# Interface variants of a minibinder against ribosomal protein L17

Target, 50S ribosomal protein L17: MRHRKNFYKLKRKRSHRKCLLSNLAYNLIKYKIIRTTLIKAKSLRQYLEPILTKSKINTINNIRLVLKYLKNKVIINYLFNKIGPIIKKRNGGYLRIIKTNNRIGDNSKMALIMFVDKIL

Starting binder, 66 residues: DEEDKVSPENLALLKRAGRIIIRVIELDEEDAYNHHHGHHRIAEALEAEAERVAREARVLYREGSQ

Backbone model:
């Protein structure tokens, strides 16, 4: 039963600044597509690409390395068991960024970031 | 370059999926808040709504990624 959101309850508002990229990575892995600013999407791709490379090989050492960046064991298990096998033949370029219309209000450049491979 | 190859129909589906995922994330955060504070009926309702909305986003993502 999913009454508990351990991922969100363990994070204080102040600590969210330090974990911005980690939180974005969690949401992208969970939902396969997210909308964010273009700057954040580019930063997220740079952050997550090495992690995705490690996820292709399901070993204890790679899991320990990835745990340093994604502090959620559930999403790491999903990454290694579901996403890793699908992206295994790809050497980099796991994520696509699609520029979209600027956000109304502050005119921020927005983008979708998603996996190139179809993750069902 | 690859972004230019996405059909207008598929791009619209992907944009809609992205907007829906923002809502799912908000529901998940509200669910966690209510669960932490012991509001279990509210948390269960939010979880059900988040799952329903997430299913809609998954359909759009799959169709837009063809």
């Amino acid at each position: 039963m999913r009454h508990r959101k351990n991922f969100y309850k363990l994070k204080r508002k102040r600590s969210h600044r330090k974990c911005l990229l980690s939180n974005l990575a969690y949401n992208l892995i969970k939902y396969k597509i997210i909308r964010t600013t273009l700057i954040k999407a580019k930063s997220l791709r740079q952050y997550l690409e090495p992690i995705l490379t490690k996820s292709k090989i399901n070993t204890i050492n790679n899991i320990r390395l990835v745990l340093k960046y994604l502090k959620n064991k559930v999403i790491i298990n999903y990454l290694f068991n579901k996403i890793g096998p699908i992206i295994k033949k790809r050497n980099g370029g796991y994520l696509r960024i699609i520029k979209t219309n600027n956000r109304i209000g502050d005119n921020s450049k927005m983008a979708l970031i998603m996996f190139v491979d179809k993750i069902l | 370059d690859e972004e230019d190859k996405v059909s207008p129909e598929n791009l619209a589906l992907l944009k809609r999926a992205g907007r829906i995922i923002i809502r799912v994330i908000e529901l998940d955060e509200e669910d966690a808040y209510n669960h932490h504070h012991g509001h279990h009926r509210i948390a269960e309702a939010l979880e059900a709504e988040a799952e329903r909305v997430a299913r809609e986003a998954r359909v759009l993502y799959r169709e837009g990624s063809q």

The site spanned target strand residues I33, R35, R96, I98 and M114, a helix bearing N27, K30 and Y31, and the tail from K118 to L120. The binder's N-terminal loop lay by the strands, helix 1 ran from them to the target helix, and helix 2 reached the tail. All structures and binding effects described here were predicted by computation and were not measured. Each variant was built on and compared with the incumbent, the best design up to that point. Residues belong to the binder unless identified as the target's.

## Helix 1 opposite target R35 and Y31

K15D: predicted binding improved over the starting design. In helix 1, K15 had rested against target T100, whereas D15 formed a salt bridge with target R35. The pose shifted, and R19 also came against that arginine despite their like charges. Replacing a positive charge with a negative one plausibly suited this basic patch. The variant became the incumbent.

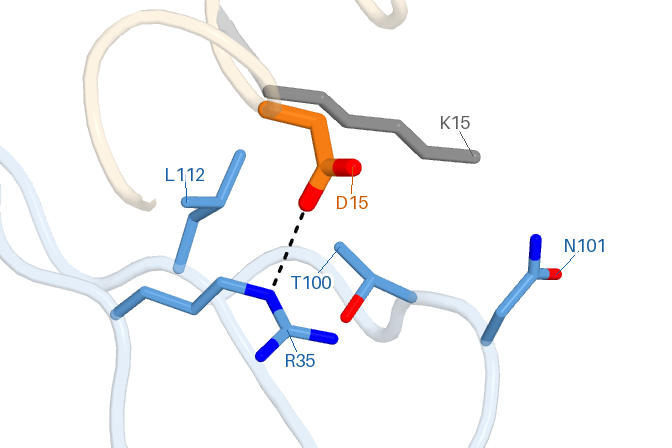
K15D with target R35, T100, N101 and L112; in close-ups the old side chain is gray, the new one orange and target residues blue. Only one of the repeated predictions is pictured each time, with dashes for its possible hydrogen bonds; the discussion ignores those that don't recur across predictions.

As a result of D15M/R62M, predicted affinity fell. M15 gave up the salt bridge for contact with target T100, while M62 in helix 2 reached target K118 as well as L120. R19 moved off target R35, and S65 lost its backbone hydrogen bond to target K118. The missing salt bridge was a likely cost, although neither change was tested alone.

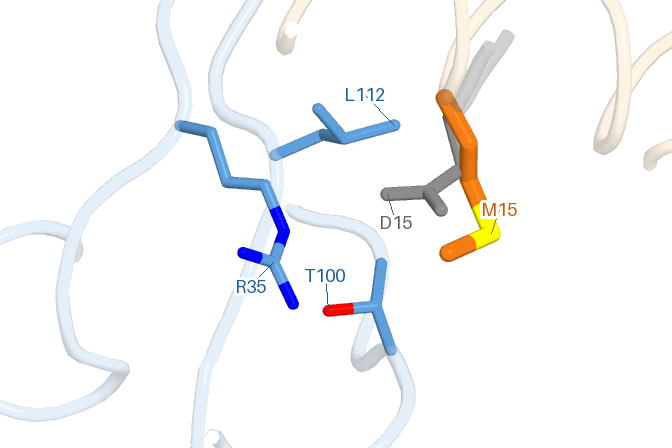
D15M with target R35, T100 and L112.

With D15T, the binder was predicted to rank far below the incumbent. Threonine only grazed target T100 and L112, and the pose shifted, bringing I21 against target I34. This single change suggested that a small polar side chain could not substitute for the charge pairing with target R35. D15 was retained.

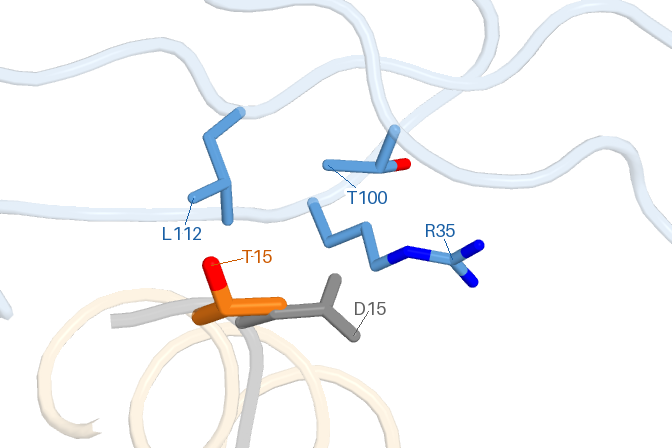
D15T with target R35, T100 and L112.

In the case of D28Y, affinity was expected to stay about the same. D28 in helix 1 had made a hydrogen bond to target Y31, which the new tyrosine merely brushed. That bond apparently contributed little, perhaps because water competed for it. The incumbent kept D28.

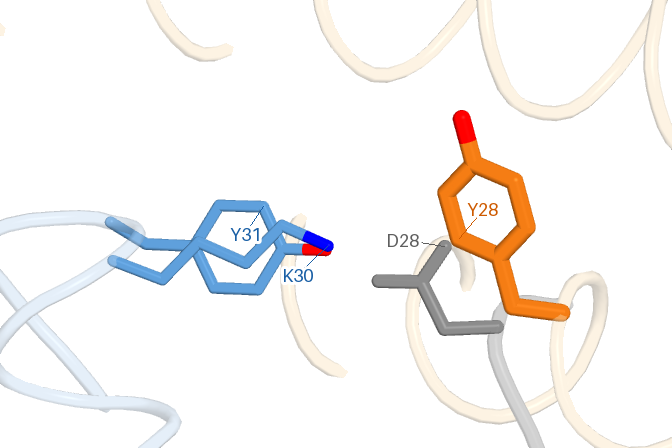
D28Y with target K30 and Y31.

## The N-terminal loop and the target strands

E3Y/D31A: modelled binding improved over the incumbent. Neither E3 in the loop nor D31 in helix 1 had a stable target contact in the incumbent; afterwards Y3 lightly touched target I97 and A31 still had none. The pose shifted, placing V6, D15 and Y61 against target I98, T100 and M114, respectively, while S65 lost its backbone hydrogen bond to target K118. The benefit may have come from this reseating and could not be assigned to either change. Both were carried forward.

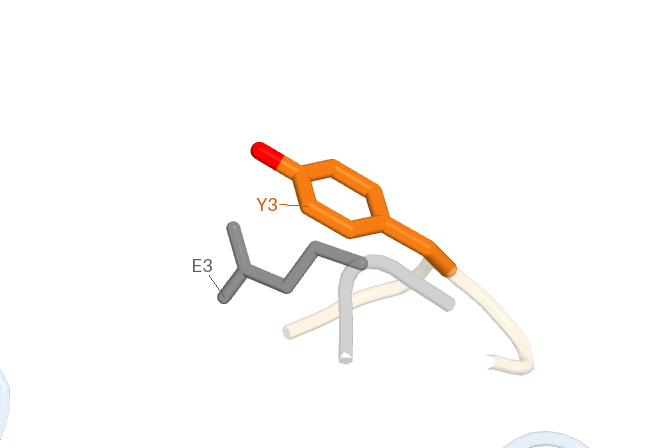
E3Y, with the old binder laid onto the new pose and no target residue near enough to draw.

As a result of L11R, predicted affinity declined. L11 in helix 1 had loosely bordered target I98, K99, T100 and L112, and arginine settled against I98 of that group. Despite the closer contact, a positive charge may have been poorly accommodated among hydrophobic side chains and a nearby lysine. L11 was retained.

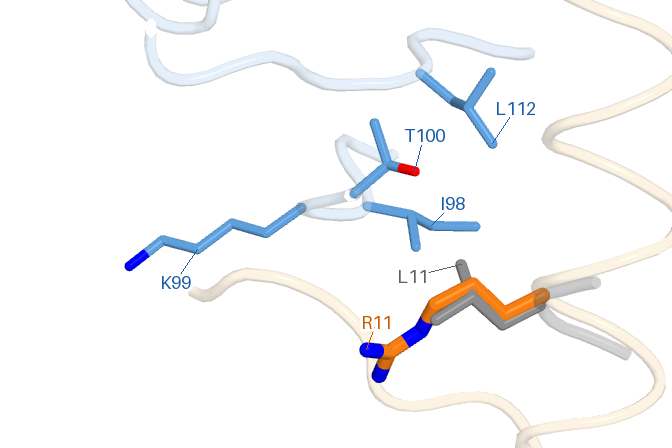
L11R with target I98, K99, T100 and L112.

## Along the binder helices

With E30H, the binder likely ranked alongside the incumbent in the predictions. Neither glutamate nor histidine engaged the target consistently from this helix 1 position, so removing the charge presumably left the interface undisturbed. The change was not adopted.

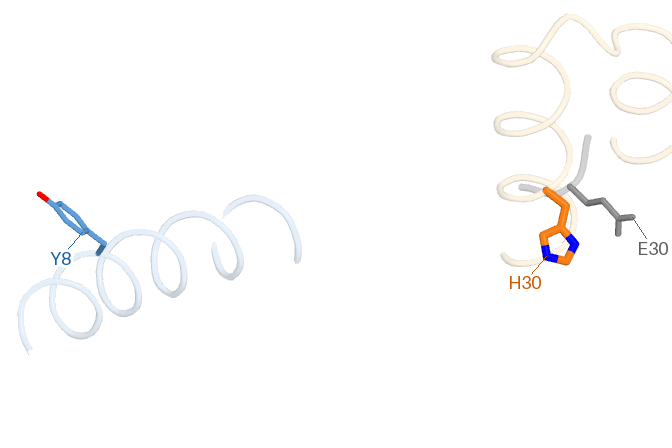
E30H with target Y8.

For I25K, affinity was expected to decrease sharply. Lysine still lay against target N27 and Y31, as isoleucine had, but Y61 lost contact with target K32. A branched hydrocarbon probably covered the target's tyrosine ring better than a flexible chain whose charged end is costly to remove from water. I25 remained in helix 1.

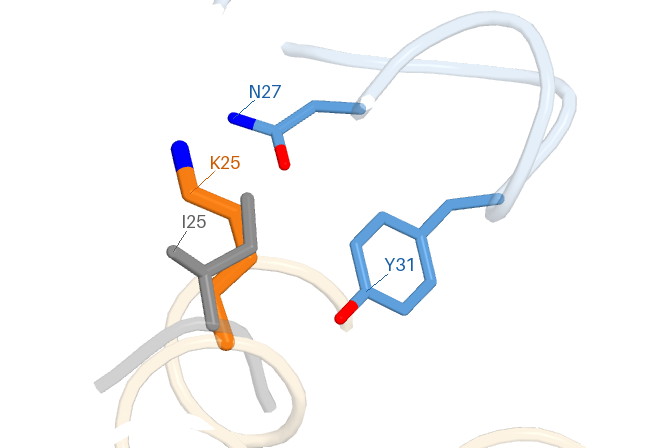
I25K with target N27 and Y31.

E51K: predicted binding held steady against the incumbent. This helix 2 position had no persistent target contact with either side chain, which may explain why a charge reversal was tolerated even with so basic a target. E51 was kept.

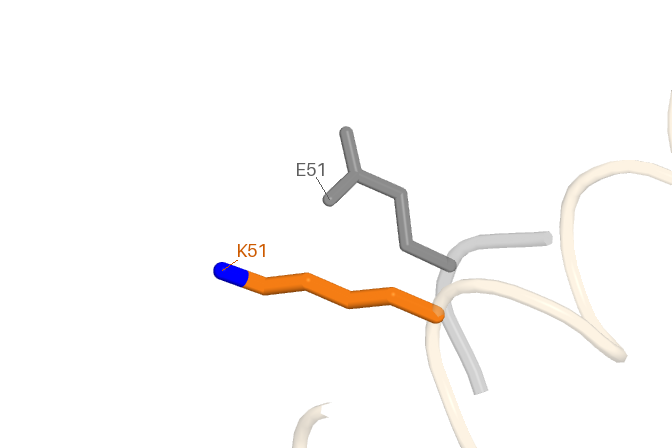
E51K, with no target residue near enough to draw.

## Helix 1 and the surface around target R35

As a result of D15W/I25N, predicted affinity dropped steeply. No reliable arrangement of the complex emerged, so the new contacts could not be described. The changes removed both the carboxylate paired with target R35 and the hydrophobic side chain lying on target N27 and Y31. Earlier single changes suggested that either loss could have been damaging. The pair was discarded.

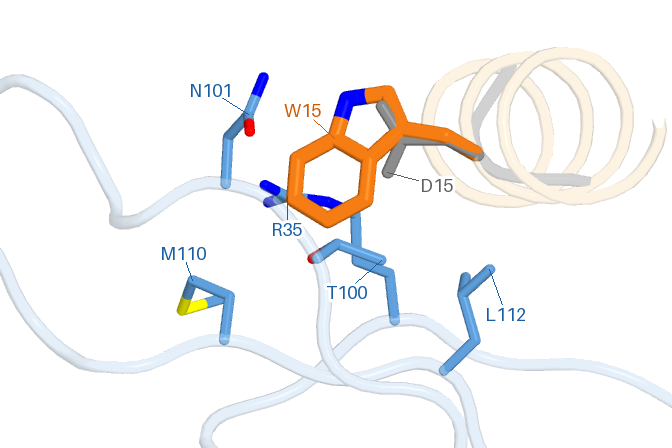
D15W, with the variant laid onto the earlier design's pose, beside target R35, T100, N101, M110 and L112.

With E2D/D15E, the binder was predicted to rank below the incumbent. In the loop, E2 had formed a salt bridge with target K42, whereas the shorter D2 only skimmed target R96 and I97. E15 preserved the salt bridge to target R35 and the contact with target T100. Because charge was conserved, side-chain reach probably mattered, at either position or both. Neither change was kept.

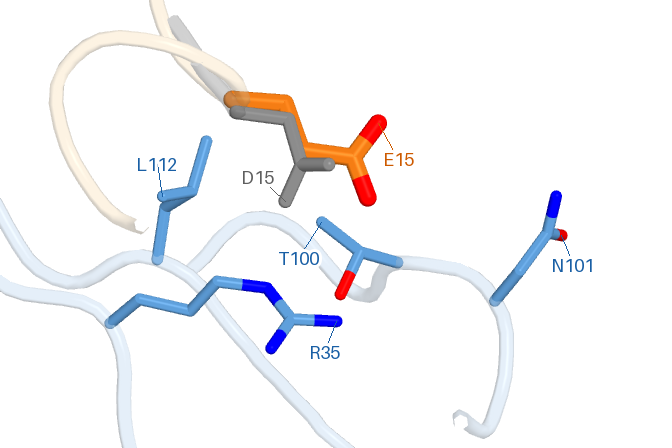
D15E with target R35, T100, N101 and L112.

In the case of I22S, affinity was expected to increase. Both isoleucine and serine made only marginal contact with target R35, and D15 lost its contact with target T100, so the contacts did not explain the gain. One possibility was that a small polar group sat more easily beside the charged arginine. The variant became the incumbent.

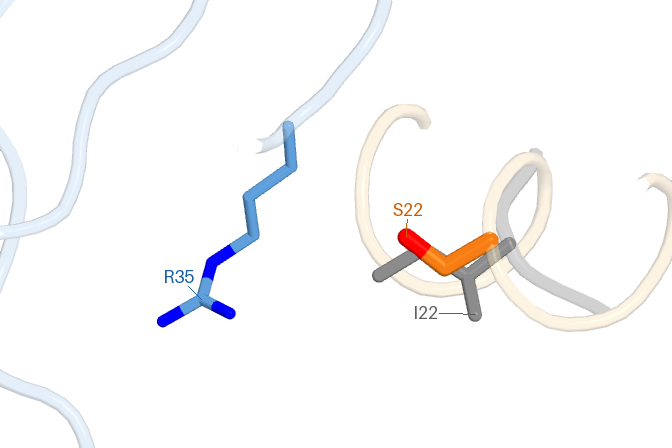
I22S with target R35.

G18Y/R19Q: computed binding deteriorated greatly. G18 had scarcely reached target R35 and L112, while tyrosine pressed against both and against target I34. Q19 relieved the like-charge approach to target R35 but also gave up that contact. Elsewhere, R58 met target L120 and I25 left target N27. The ring may have crowded a place where glycine let the helix approach closely, although its effect was not separated from that of R19Q. Both changes were rejected.

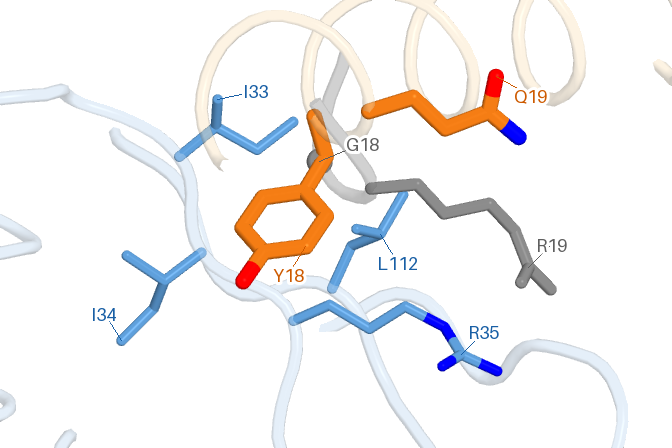
G18Y/R19Q with target I33, I34, R35 and L112.

## The target's helical region and chain ends

As a result of Y33H, predicted affinity was neither gained nor lost. Y33 in helix 1 had leaned on target K11, and histidine kept no lasting target contact. This interaction therefore appeared dispensable. The incumbent was unchanged.

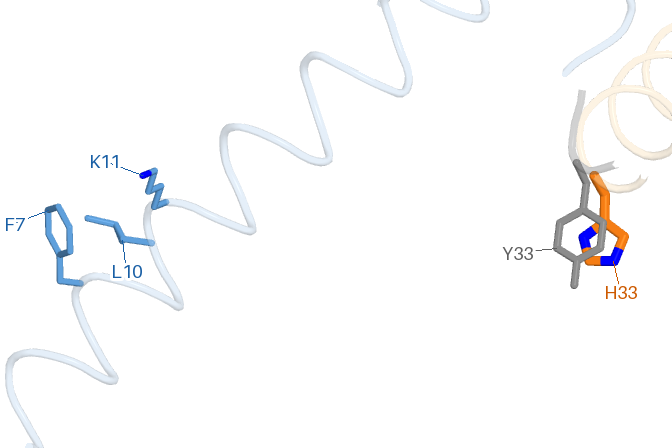
Y33H with target F7, L10 and K11.

With V24R/R62E, the binder fell far below the incumbent in predicted binding. R24 kept valine's contact with target Y31 but brought a positive charge near target K30. In helix 2, R62 had rested on target L120, whereas E62 only grazed target K118 and L120. D15 regained contact with target T100. Repulsion at one site and looser packing at the other could both have contributed, and the pair was dropped.

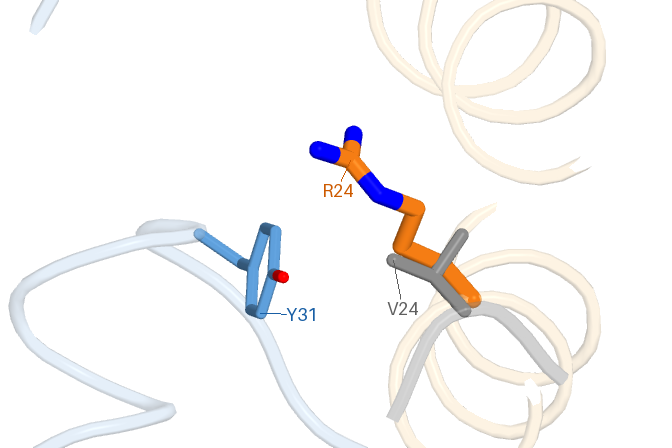
V24R with target Y31.

For R58H/R62I, affinity was expected to rise. R58 had placed its positive charge near target K32; H58 instead lay against target L120 and hydrogen-bonded to its backbone. I62 contacted target K118 in addition to L120. Removing two arginines plausibly eased repulsion while improving the fit of helix 2 to the target's tail, but their separate contributions were unresolved. Both changes were carried forward.

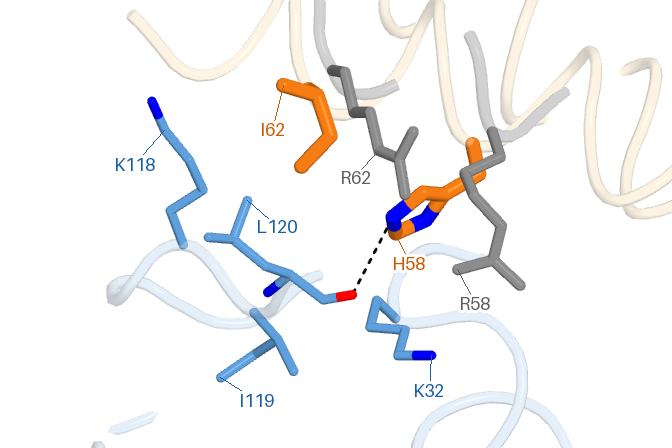
R58H/R62I with target K32, K118, I119 and L120.

## The target sheet and adjoining tail

V6L/G18Q: predicted binding deteriorated markedly. L6 maintained the loop's contact with target I98, and Q18 pressed against target R35 and L112. D4 and D28 gained salt bridges to target R96 and K30, respectively, but R19 no longer packed against target R35, nor A54 against target Y31. Added bulk at position 18 again seemed a likely cause, though V6L could not be excluded. Neither change was retained.

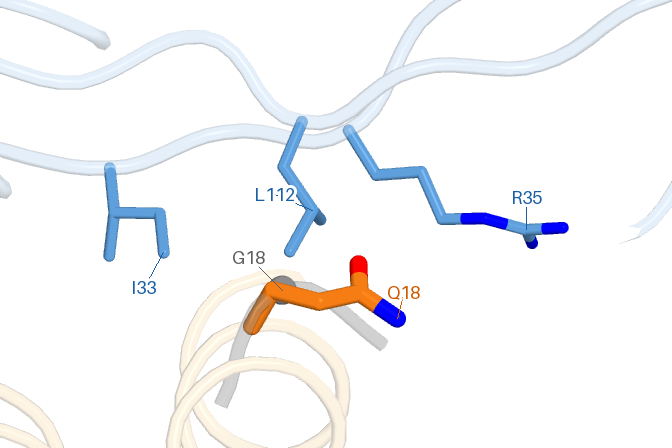
G18Q with target I33, R35 and L112.

As a result of D4A/S65T, modelled affinity was essentially unchanged. A4 lost aspartate's side-chain hydrogen bond to the backbone of target I97, but kept the bond between the two backbones and the contact with target R96. At the end of helix 2, serine's contact with target K118 gave way to light touches on target M114 and K118. Position 4 seemed to rely little on its carboxylate. The incumbent stood.

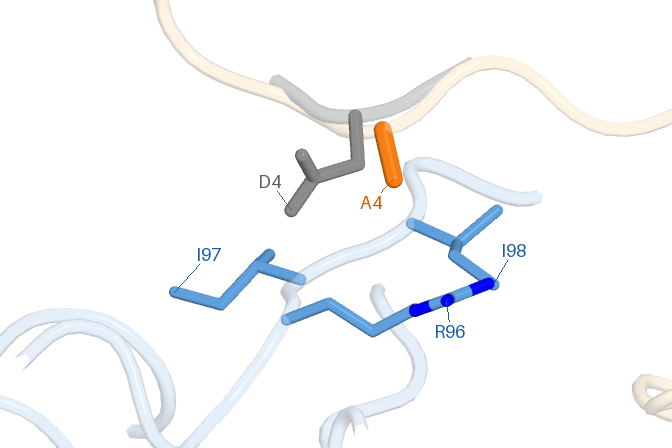
D4A with target R96, I97 and I98.

With S65M, the binder was predicted to rank alongside the incumbent. Methionine kept the contact with target K118 and extended to target M114. Any benefit from the added hydrophobic contact may have been offset by the cost of ordering a flexible side chain. S65 was retained.

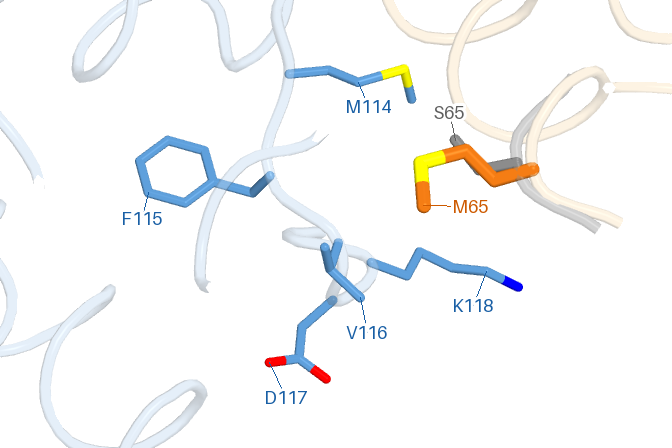
S65M with target M114, F115, V116, D117 and K118.

## The interface as a whole

The best design carried E3Y/K15D/I22S/D31A/R58H/R62I. It was predicted to bind far better than the starting design, and its interface was modelled with confidence.

Its sequence was: DEYDKVSPENLALLDRAGRIISRVIELDEEAAYNHHHGHHRIAEALEAEAERVAREAHVLYIEGSQ

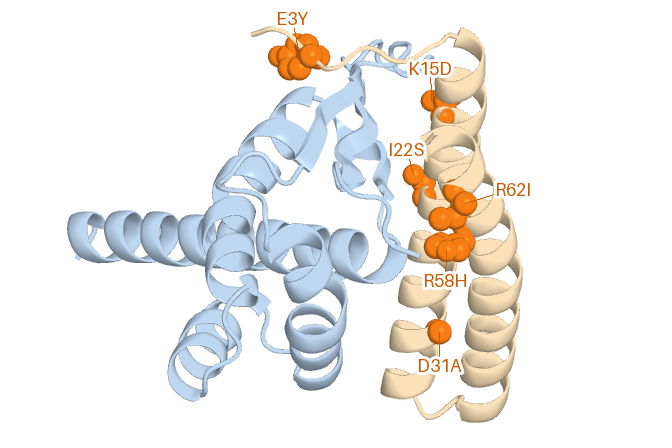
The whole final complex, with the target pale blue, the binder pale orange and side chains that differ from the start as orange spheres.

On helix 1, the predictions favored aspartate at position 15 opposite target R35, serine over isoleucine at 22, and isoleucine over lysine at 25. I25 joined I21, V24 and A54 in a nonpolar cluster around target Y31. On helix 2, they favored H58 and I62 together over two arginines beside the target's tail. L14 and Y61 covered target I33 and M114 but were never varied. The loop held the target sheet through V6 and the backbone of D4, while Y3, favored jointly with A31, lay against target L38 and K42 in the final model.

The predictions argued against removing the charge at position 15 and against positive charges at 11 or 25. On the weaker evidence of paired changes, they also disfavored arginine at 24, glutamate at 62 and large side chains in place of G18. Positions 4, 28, 30, 33, 51 and 65 tolerated the changes tried. Overall, they favored a binder with a well-placed acid at target R35, hydrophobic cover for target Y31 and less positive charge facing the tail.